Successive single and combined swaps in a nanobody modelled against bacterial Fumarase D

The target was Fumarase D from bacteria, and the chain modelled may be only one domain of the protein. Target sequence: MISERVSDAYVYGEICQAIGRAAVLLCKSGEPVTKEAIQVMLEIYWEQQNDDFMNVIYEKAINALD

The binder was a nanobody (VHH) of 120 residues. Starting design: QVQLQESGGGLVQAGGSLRLSCAASGSTSPIPAMGWYRQAPGKQRELVAAIISGGKPRYANSVKGRFTISRDNAANTVYLQMNSLKPEDTAVYYCNVWVLDDGGDVVLYWGQGTQVTVSS

The two are predicted to dock like this:
């Protein structure tokens, strides 16, 4: 049986990747990279899917920038 | 492709209120997020408030408790109720929308801006 628990290091890596994706997209758009703008983009991506794991990742990523 | 029509700016005394409105047209899909940025002279454009299609608002710390964002999804219109205005709120306010392109990237569209001036 595959464990549903994942390591803290794996979770941290996923959080950083989500934040990094948003930051890169802001840079490509010529927009200021701010924590507030990244948080909005994370909310958009969160709303576009309903995977239990990724829901946790987006929530943690948004909170990490508070 | 997306056009934004802003209204509601003006001159107001400190402690006063203004309500900004912005209607979006030209989008064939639901708009994931709508919001307001502002730019004061000599400063970078900053996010003031945003509201996700599900209704969740986000605010800059400097306006939290004083400003309220709302949206009408059927009308693709976003509103910003600005209460307890301070001189430091003086800026050009830009309506904006976040739209997903075919590749899943976020593209931002901007209004022309409306001046808000708060006199002391």

Structures and outcomes alike were computed, not measured, so whether any of these designs binds is unknown. Numbering is sequential along each chain, not an antibody scheme.

In its computed pose, the starting design lay across a largely helical face of the target. Target residues V40, M41, I44 and Y45 offered a greasy and aromatic strip, bordered by the acidic residues E43 and E47. From CDR1, the binder's P32 and A33 rested on I44. From CDR2, A50 sat against V40, I52 against E43 and E47, and S53 and the backbone of G54 hydrogen-bonded to E47. K56 and R58 both formed salt bridges with E43, and R58 also reached Q39 and V40. CDR3 supplied W98 over V40, M41 and I44, L100 over I44 and Q48, D105 beside L25, and V106 against M41 and Y45, while the backbone of G104 hydrogen-bonded to R21. L108 and framework W110 met E31, and framework L47 met E36. Each round below swapped one or more binder residues in the best design so far, called the baseline.

Round 1 tested G104K, in CDR3. Computed binding was about level, and the starting design remained the baseline. G104 had given R21 a backbone hydrogen bond; K104 held no steady contact with the target, though R58 now also rested on E43. A lysine near the like-charged R21 has little to gain, which may be why the added side chain found no partner.

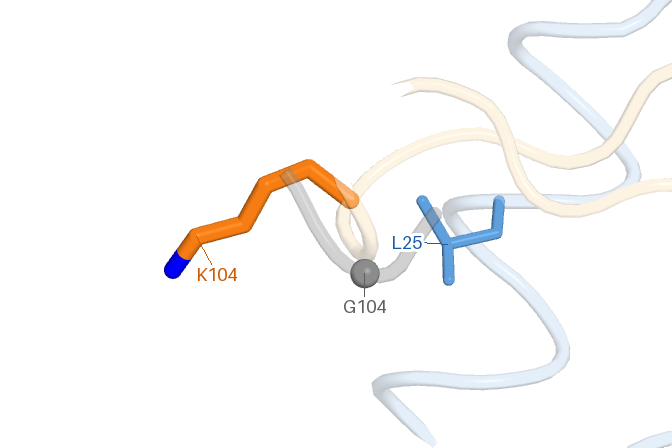
G104K, with the old side chain in gray, the new one in orange and target residue L25 in blue. Throughout, dashed lines are the polar contacts of just the one model drawn; the text counts only contacts that most of the models share.

Round 2 combined P32Y in CDR1 with G54S in CDR2. The pair brought a predicted loss, and the baseline was kept. On paper the contacts grew: Y32 still touched I44 and added Q48, with a hydrogen bond, while S54 kept the backbone bond to E47 and added one from its side chain. In exchange, L100 lost its place against I44. The bulkier tyrosine may have crowded that neighbour, but the two swaps were not separated.

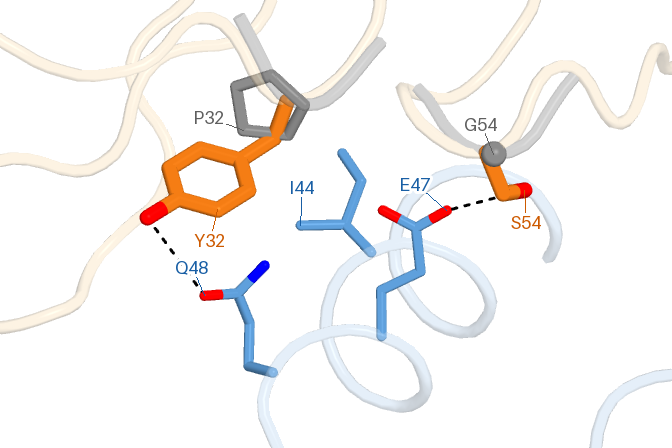
P32Y and G54S, drawn with target residues I44, E47 and Q48.

Round 3 made four swaps at once: A33F in CDR1, A50N and R58L in CDR2, and L100R in CDR3. Computed binding went down by a large margin, leaving the baseline as it was. The model no longer placed this variant reliably, so its new contacts cannot be read. What was given up is clearer: two small residues against I44 and V40, a greasy one against I44 and Q48, and the arginine paired with E43. Leucine cannot replace that charge, which probably hurt, though no single swap can be blamed.

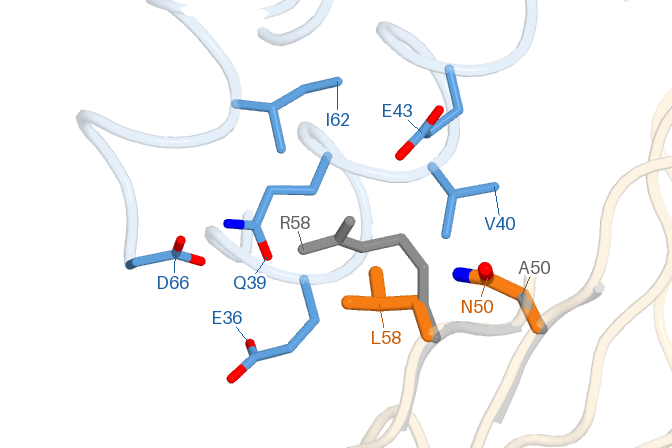
R58L and A50N, with the variant laid onto the earlier design's pose, near target residues E36, Q39, V40, E43, I62 and D66.

Round 4 tested V106I, in CDR3. This was a predicted gain, and I106 was carried forward into a new baseline. V106 had rested on M41 and Y45; I106 kept both and added I44. Isoleucine is slightly larger than valine and just as greasy, so it plausibly covers more of this nonpolar patch.

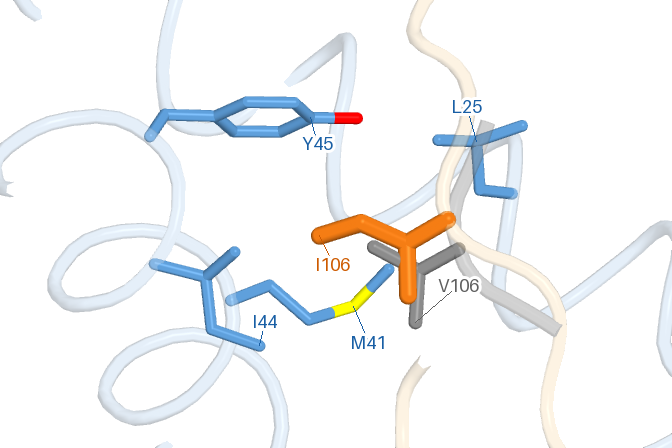
V106I, drawn with target residues L25, M41, I44 and Y45.

Round 5 paired S53G in CDR2 with I106F in CDR3. Computed binding dropped heavily, and the baseline with I106 stood. F106 touched more of the target than I106 had, adding L25 and Q48 to M41, I44 and Y45. Elsewhere the interface thinned: G53 lost the serine's hydrogen bond to E47, the backbone of G54 lost its own bond there, and P32 and L100 slipped off I44 and Q48. The larger aromatic ring may have displaced its neighbours, but S53G could share the cost.

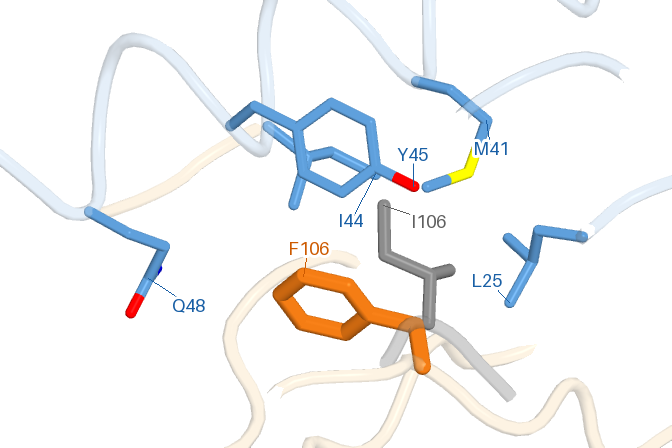
I106F, drawn with target residues L25, M41, I44, Y45 and Q48.

Round 6 combined A33S in CDR1 with I106V in CDR3. The result was a large predicted loss, and neither swap was kept. Again the model gave no reliable placement, so new contacts cannot be described. The comparison is still useful: with V106 restored, this variant differed from the starting design only by A33S, and the starting design had been posed well. That points to the serine as the main problem, perhaps because its polar group suits greasy I44 less well than alanine.

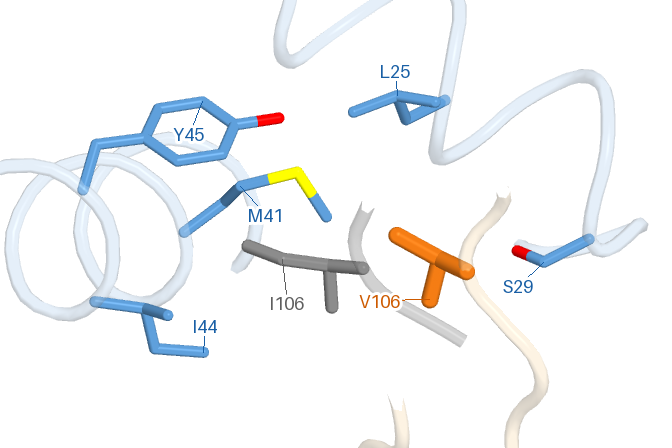
I106V, drawn with target residues L25, S29, M41, I44 and Y45.

Round 7 tested W98F, in CDR3. Predicted binding hardly moved, so W98 stayed in the baseline. The tryptophan had lain against V40 and I44; F98 covered both and M41 too. L108 settled more firmly on E31, while the binder's framework Q44 lost its contact with the target's own P32. Phenylalanine is smaller but still aromatic and greasy, which may be all this patch requires.

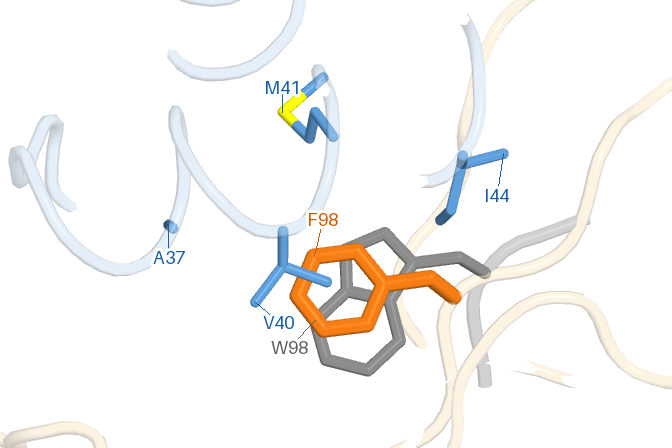
W98F, drawn with target residues A37, V40, M41 and I44.

Round 8 tested D105I, in CDR3. It gave a predicted loss, and D105 was retained. In the baseline, D105 formed a salt bridge with R21 and rested on L25. I105 kept only L25. A greasy side chain beside a positively charged arginine is probably a poorer match than an acidic one.

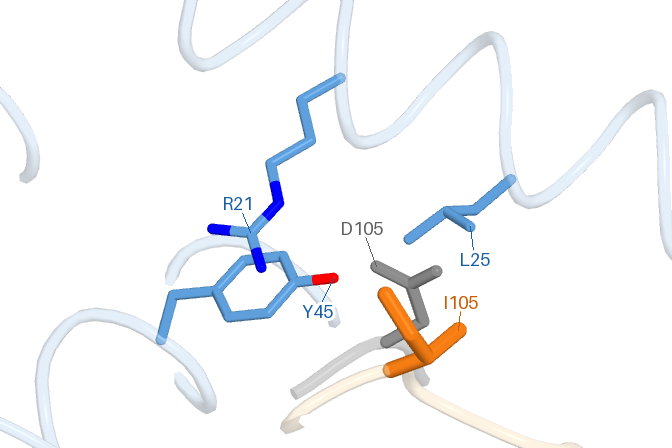
D105I, drawn with target residues R21, L25 and Y45.

Round 9 changed four positions: I52V and G54D in CDR2, L100G and L108P in CDR3. Computed binding fell far below the baseline, which was unchanged. V52 still met E43, and the backbone of D54 still bonded to E47. G100, with no side chain, lost Q48, and P108 touched S29 but not E31. W98 moved off V40 towards L25, L26 and S29, and G104 lost its bond to R21. An acidic D54 beside acidic E47 is unlikely to have helped, yet the four effects cannot be told apart.

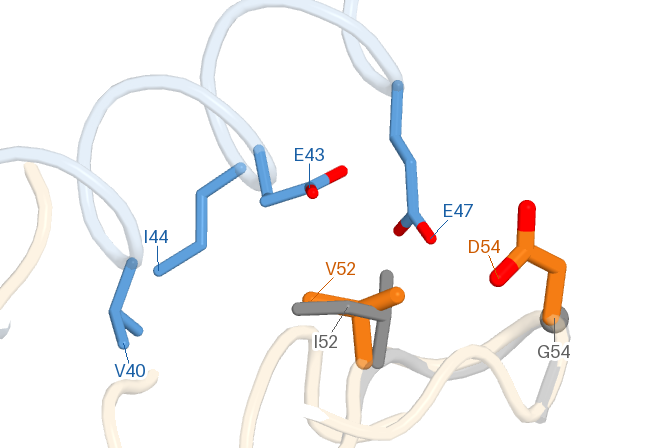
I52V and G54D, drawn with target residues V40, E43, I44 and E47.

Round 10 joined R58K in CDR2 to G104R, I106L and L108F in CDR3. The set was a predicted loss and went no further. K58 kept a hydrogen bond to Q39 but lost the salt bridge with E43. R104 preserved the backbone bond to R21, L106 touched the same three residues as I106, and F108 spread over L26, S29, E31 and M41. The broken charge pair at E43 is the most evident cost, though it may not be the only one.

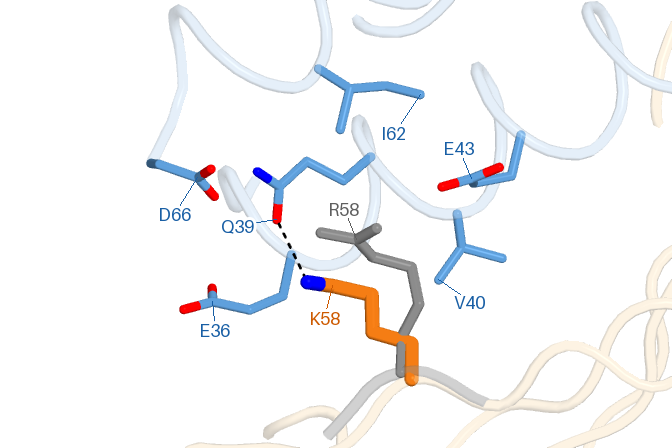
R58K, drawn with target residues E36, Q39, V40, E43, I62 and D66.

Round 11 paired G103D with D105S, both in CDR3. Computed binding came out about even, and the baseline kept G103 and D105. S105 gave up the salt bridge with R21 but stayed against L25, and D103, like G103, only grazed R21. Unlike the isoleucine tried earlier, serine is small and polar, which may make it easier to accommodate here; the nearby D103 might also have compensated.

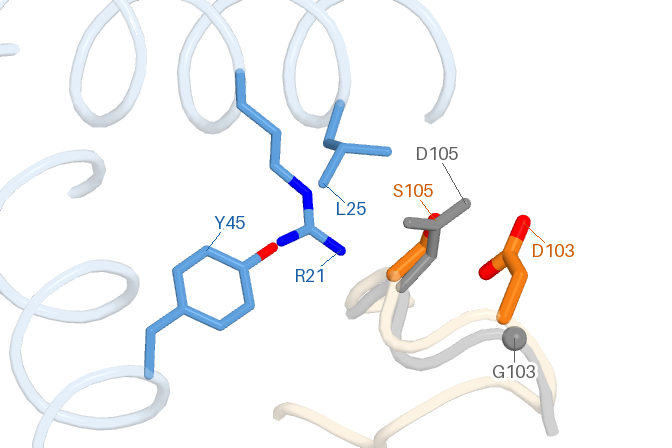
D105S and G103D, drawn with target residues R21, L25 and Y45.

Round 12 made four CDR3 swaps: G103L, G104S, I106V and L108V. Computed binding went down, and the baseline was left alone. V106 lost I44 while keeping M41 and Y45, with a new backbone bond to S29. The backbone of S104 bonded to Y45 instead of R21, L103 found no steady partner, and V108 rested on E31. The smaller valine at 106 probably contributed, since the reverse swap had helped on its own.

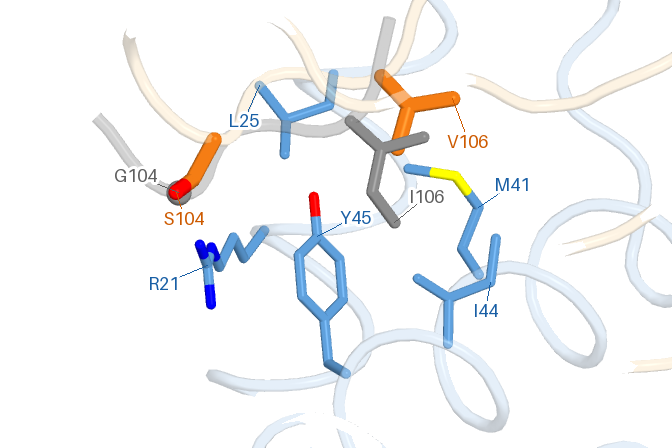
I106V and G104S, drawn with target residues R21, L25, M41, I44 and Y45.

Round 13 combined P32G in CDR1 with S53K in CDR2. Here came a predicted gain, and both swaps joined the baseline. The direct contacts explain little of it: G32 merely brushed I44, and K53 lost the serine's bond to E47, lying only loosely near E47 and Q48. The backbone of G104 did add a bond to Y45. A positive lysine near acidic E47 may be favourable even without firm contact, but the share of each swap is unknown.

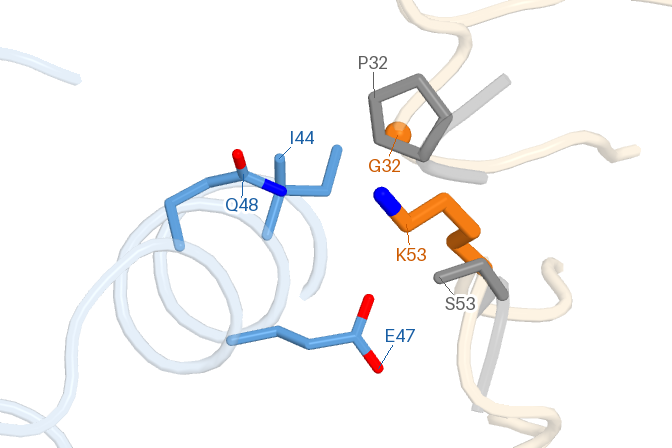
P32G and S53K, drawn with target residues I44, E47 and Q48.

Round 14 tried P30S in CDR1 with K56S in CDR2. The prediction was essentially unchanged, so P30 and K56 stayed. Residue 30 touched nothing steadily before or after. S56 lost the lysine's salt bridge with E43 and only skimmed that residue, while L100 gained Y45. R58 still paired with E43, which may be why losing one of two positive partners was tolerated.

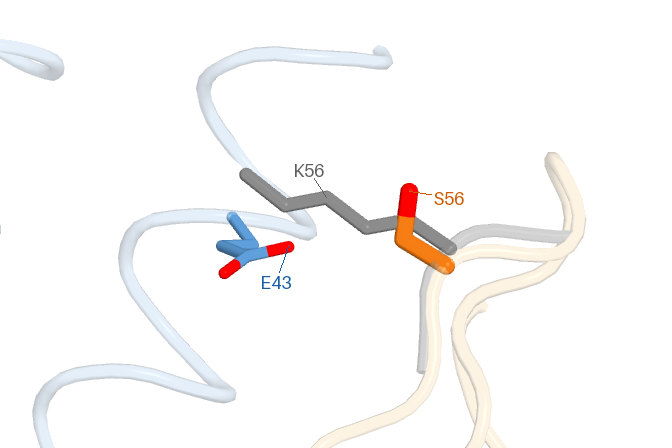
K56S, drawn with target residue E43.

Round 15 brought together I52T in CDR2 and W98F, G103Y and L108M in CDR3. Predicted binding improved, and all four were carried into the new baseline. T52 exchanged I52's contact with E43 for packing and a hydrogen bond at E47. F98 kept V40, M41 and I44 but left A37, Y103 had no steady contact, and M108 rested on E31. R58 gained a salt bridge with D66, although framework R45 lost one with E31. A polar threonine suits acidic E47 better than isoleucine does, a plausible part of the gain; W98F alone had earlier been neutral.

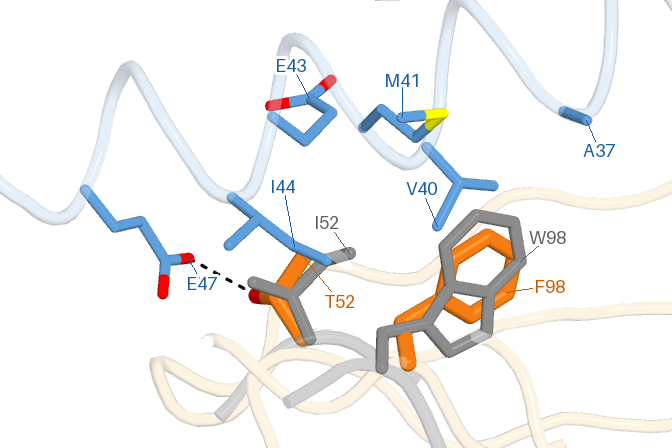
W98F and I52T, drawn with target residues A37, V40, M41, E43, I44 and E47.

Round 16 changed four CDR2 residues: K53Y, G54S, K56H and R58H. The outcome was a predicted loss, and the baseline held. H58 lost the hydrogen bond to Q39 and the salt bridges with E43 and D66, keeping only packing against E43. H56 replaced a salt bridge with a hydrogen bond to E43. S54 added a side-chain bond to E47, and Y53 just skimmed that residue. Histidine is often uncharged near neutral pH, so it probably answers these acids less well than lysine or arginine.

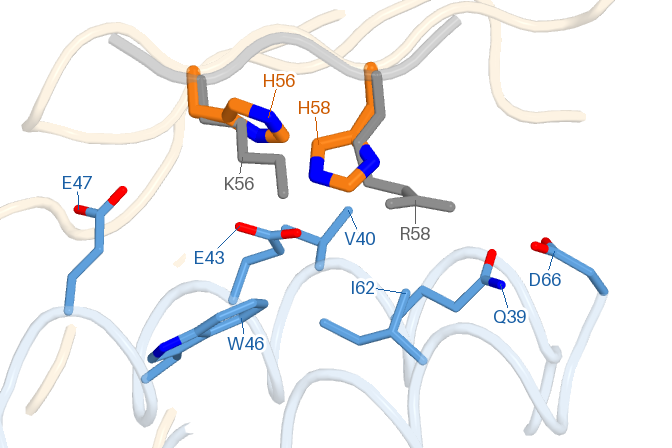
R58H and K56H, drawn with target residues Q39, V40, E43, W46, E47, I62 and D66.

Round 17 paired L100Y with D105M, both in CDR3. Computed binding fell sharply, and L100 and D105 were kept. Locally the swaps looked productive: Y100 added I44 and a hydrogen bond to Q48, and M105 reached K28 as well as L25. Yet G104 lost its backbone bonds to both R21 and Y45, and A50 left V40. The bulkier side chains may have shifted the loop, with the blame undivided between them.

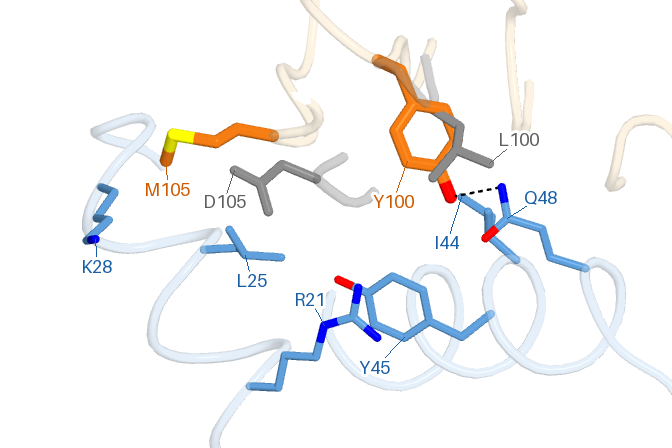
D105M and L100Y, drawn with target residues R21, L25, K28, I44, Y45 and Q48.

Round 18 tested G104T, in CDR3. It was a predicted loss, and G104 remained. The glycine's backbone had bonded to R21 and Y45; T104 had neither bond and only grazed L25, while L100 lost Q48. The added side chain may have disturbed a backbone that was now anchored twice, whereas G104K had been tried when only the R21 bond was present.

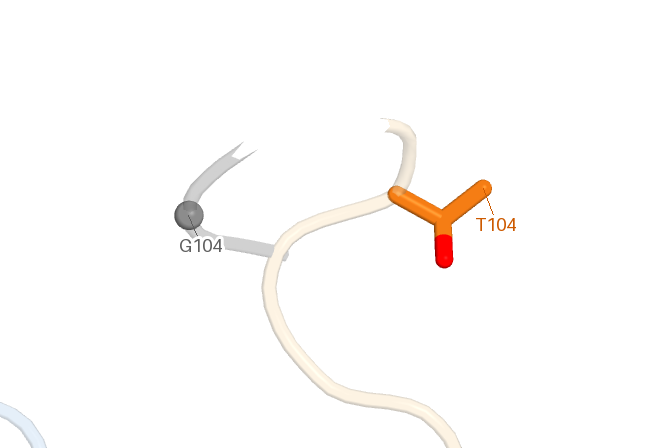
G104T, with the old binder laid onto the new pose; no target residue is close enough to be drawn.

The best design was therefore the baseline set in round 15, which carried P32G, I52T, S53K, W98F, G103Y, V106I and L108M. Its computed binding was far better than that of the starting design, with a confidently predicted interface. Final design: QVQLQESGGGLVQAGGSLRLSCAASGSTSPIGAMGWYRQAPGKQRELVAAITKGGKPRYANSVKGRFTISRDNAANTVYLQMNSLKPEDTAVYYCNVFVLDDYGDIVMYWGQGTQVTVSS

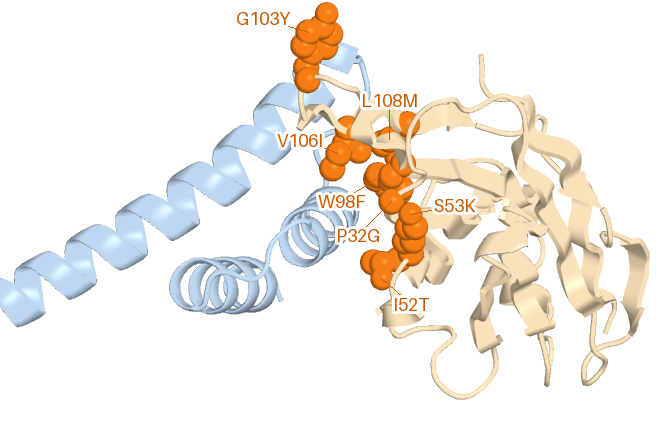
The whole final complex, with the target in pale blue, the binder in pale orange and the side chains that differ from the start as orange spheres.

Taken together, the predictions favor a binder that matches this target's greasy strip and its acids separately. For M41, I44 and Y45, they favor isoleucine at 106: valine was weaker, and phenylalanine and leucine appeared only in losing combinations. Position 98 wants an aromatic, with tryptophan and phenylalanine nearly equivalent. Positions 33 and 50 are best left as small alanines, with the evidence clearer at 33. L100 is worth keeping, since arginine, glycine and tyrosine all accompanied losses.

For E43 and D66, arginine at 58 is favored; leucine, lysine and histidine all came with losses, though never alone. K56 supports it but looks replaceable. Near E47, threonine at 52 and lysine at 53 belonged to improved designs, and G54 was never bettered. G104 is best kept as glycine once its backbone holds R21 and Y45. At 105, aspartate is the safe choice and greasy residues are best avoided. Methionine at 108 arrived with a gain, but its own share is unproven. Above all, extra contacts at one position did not ensure a better prediction when neighbouring ones were lost.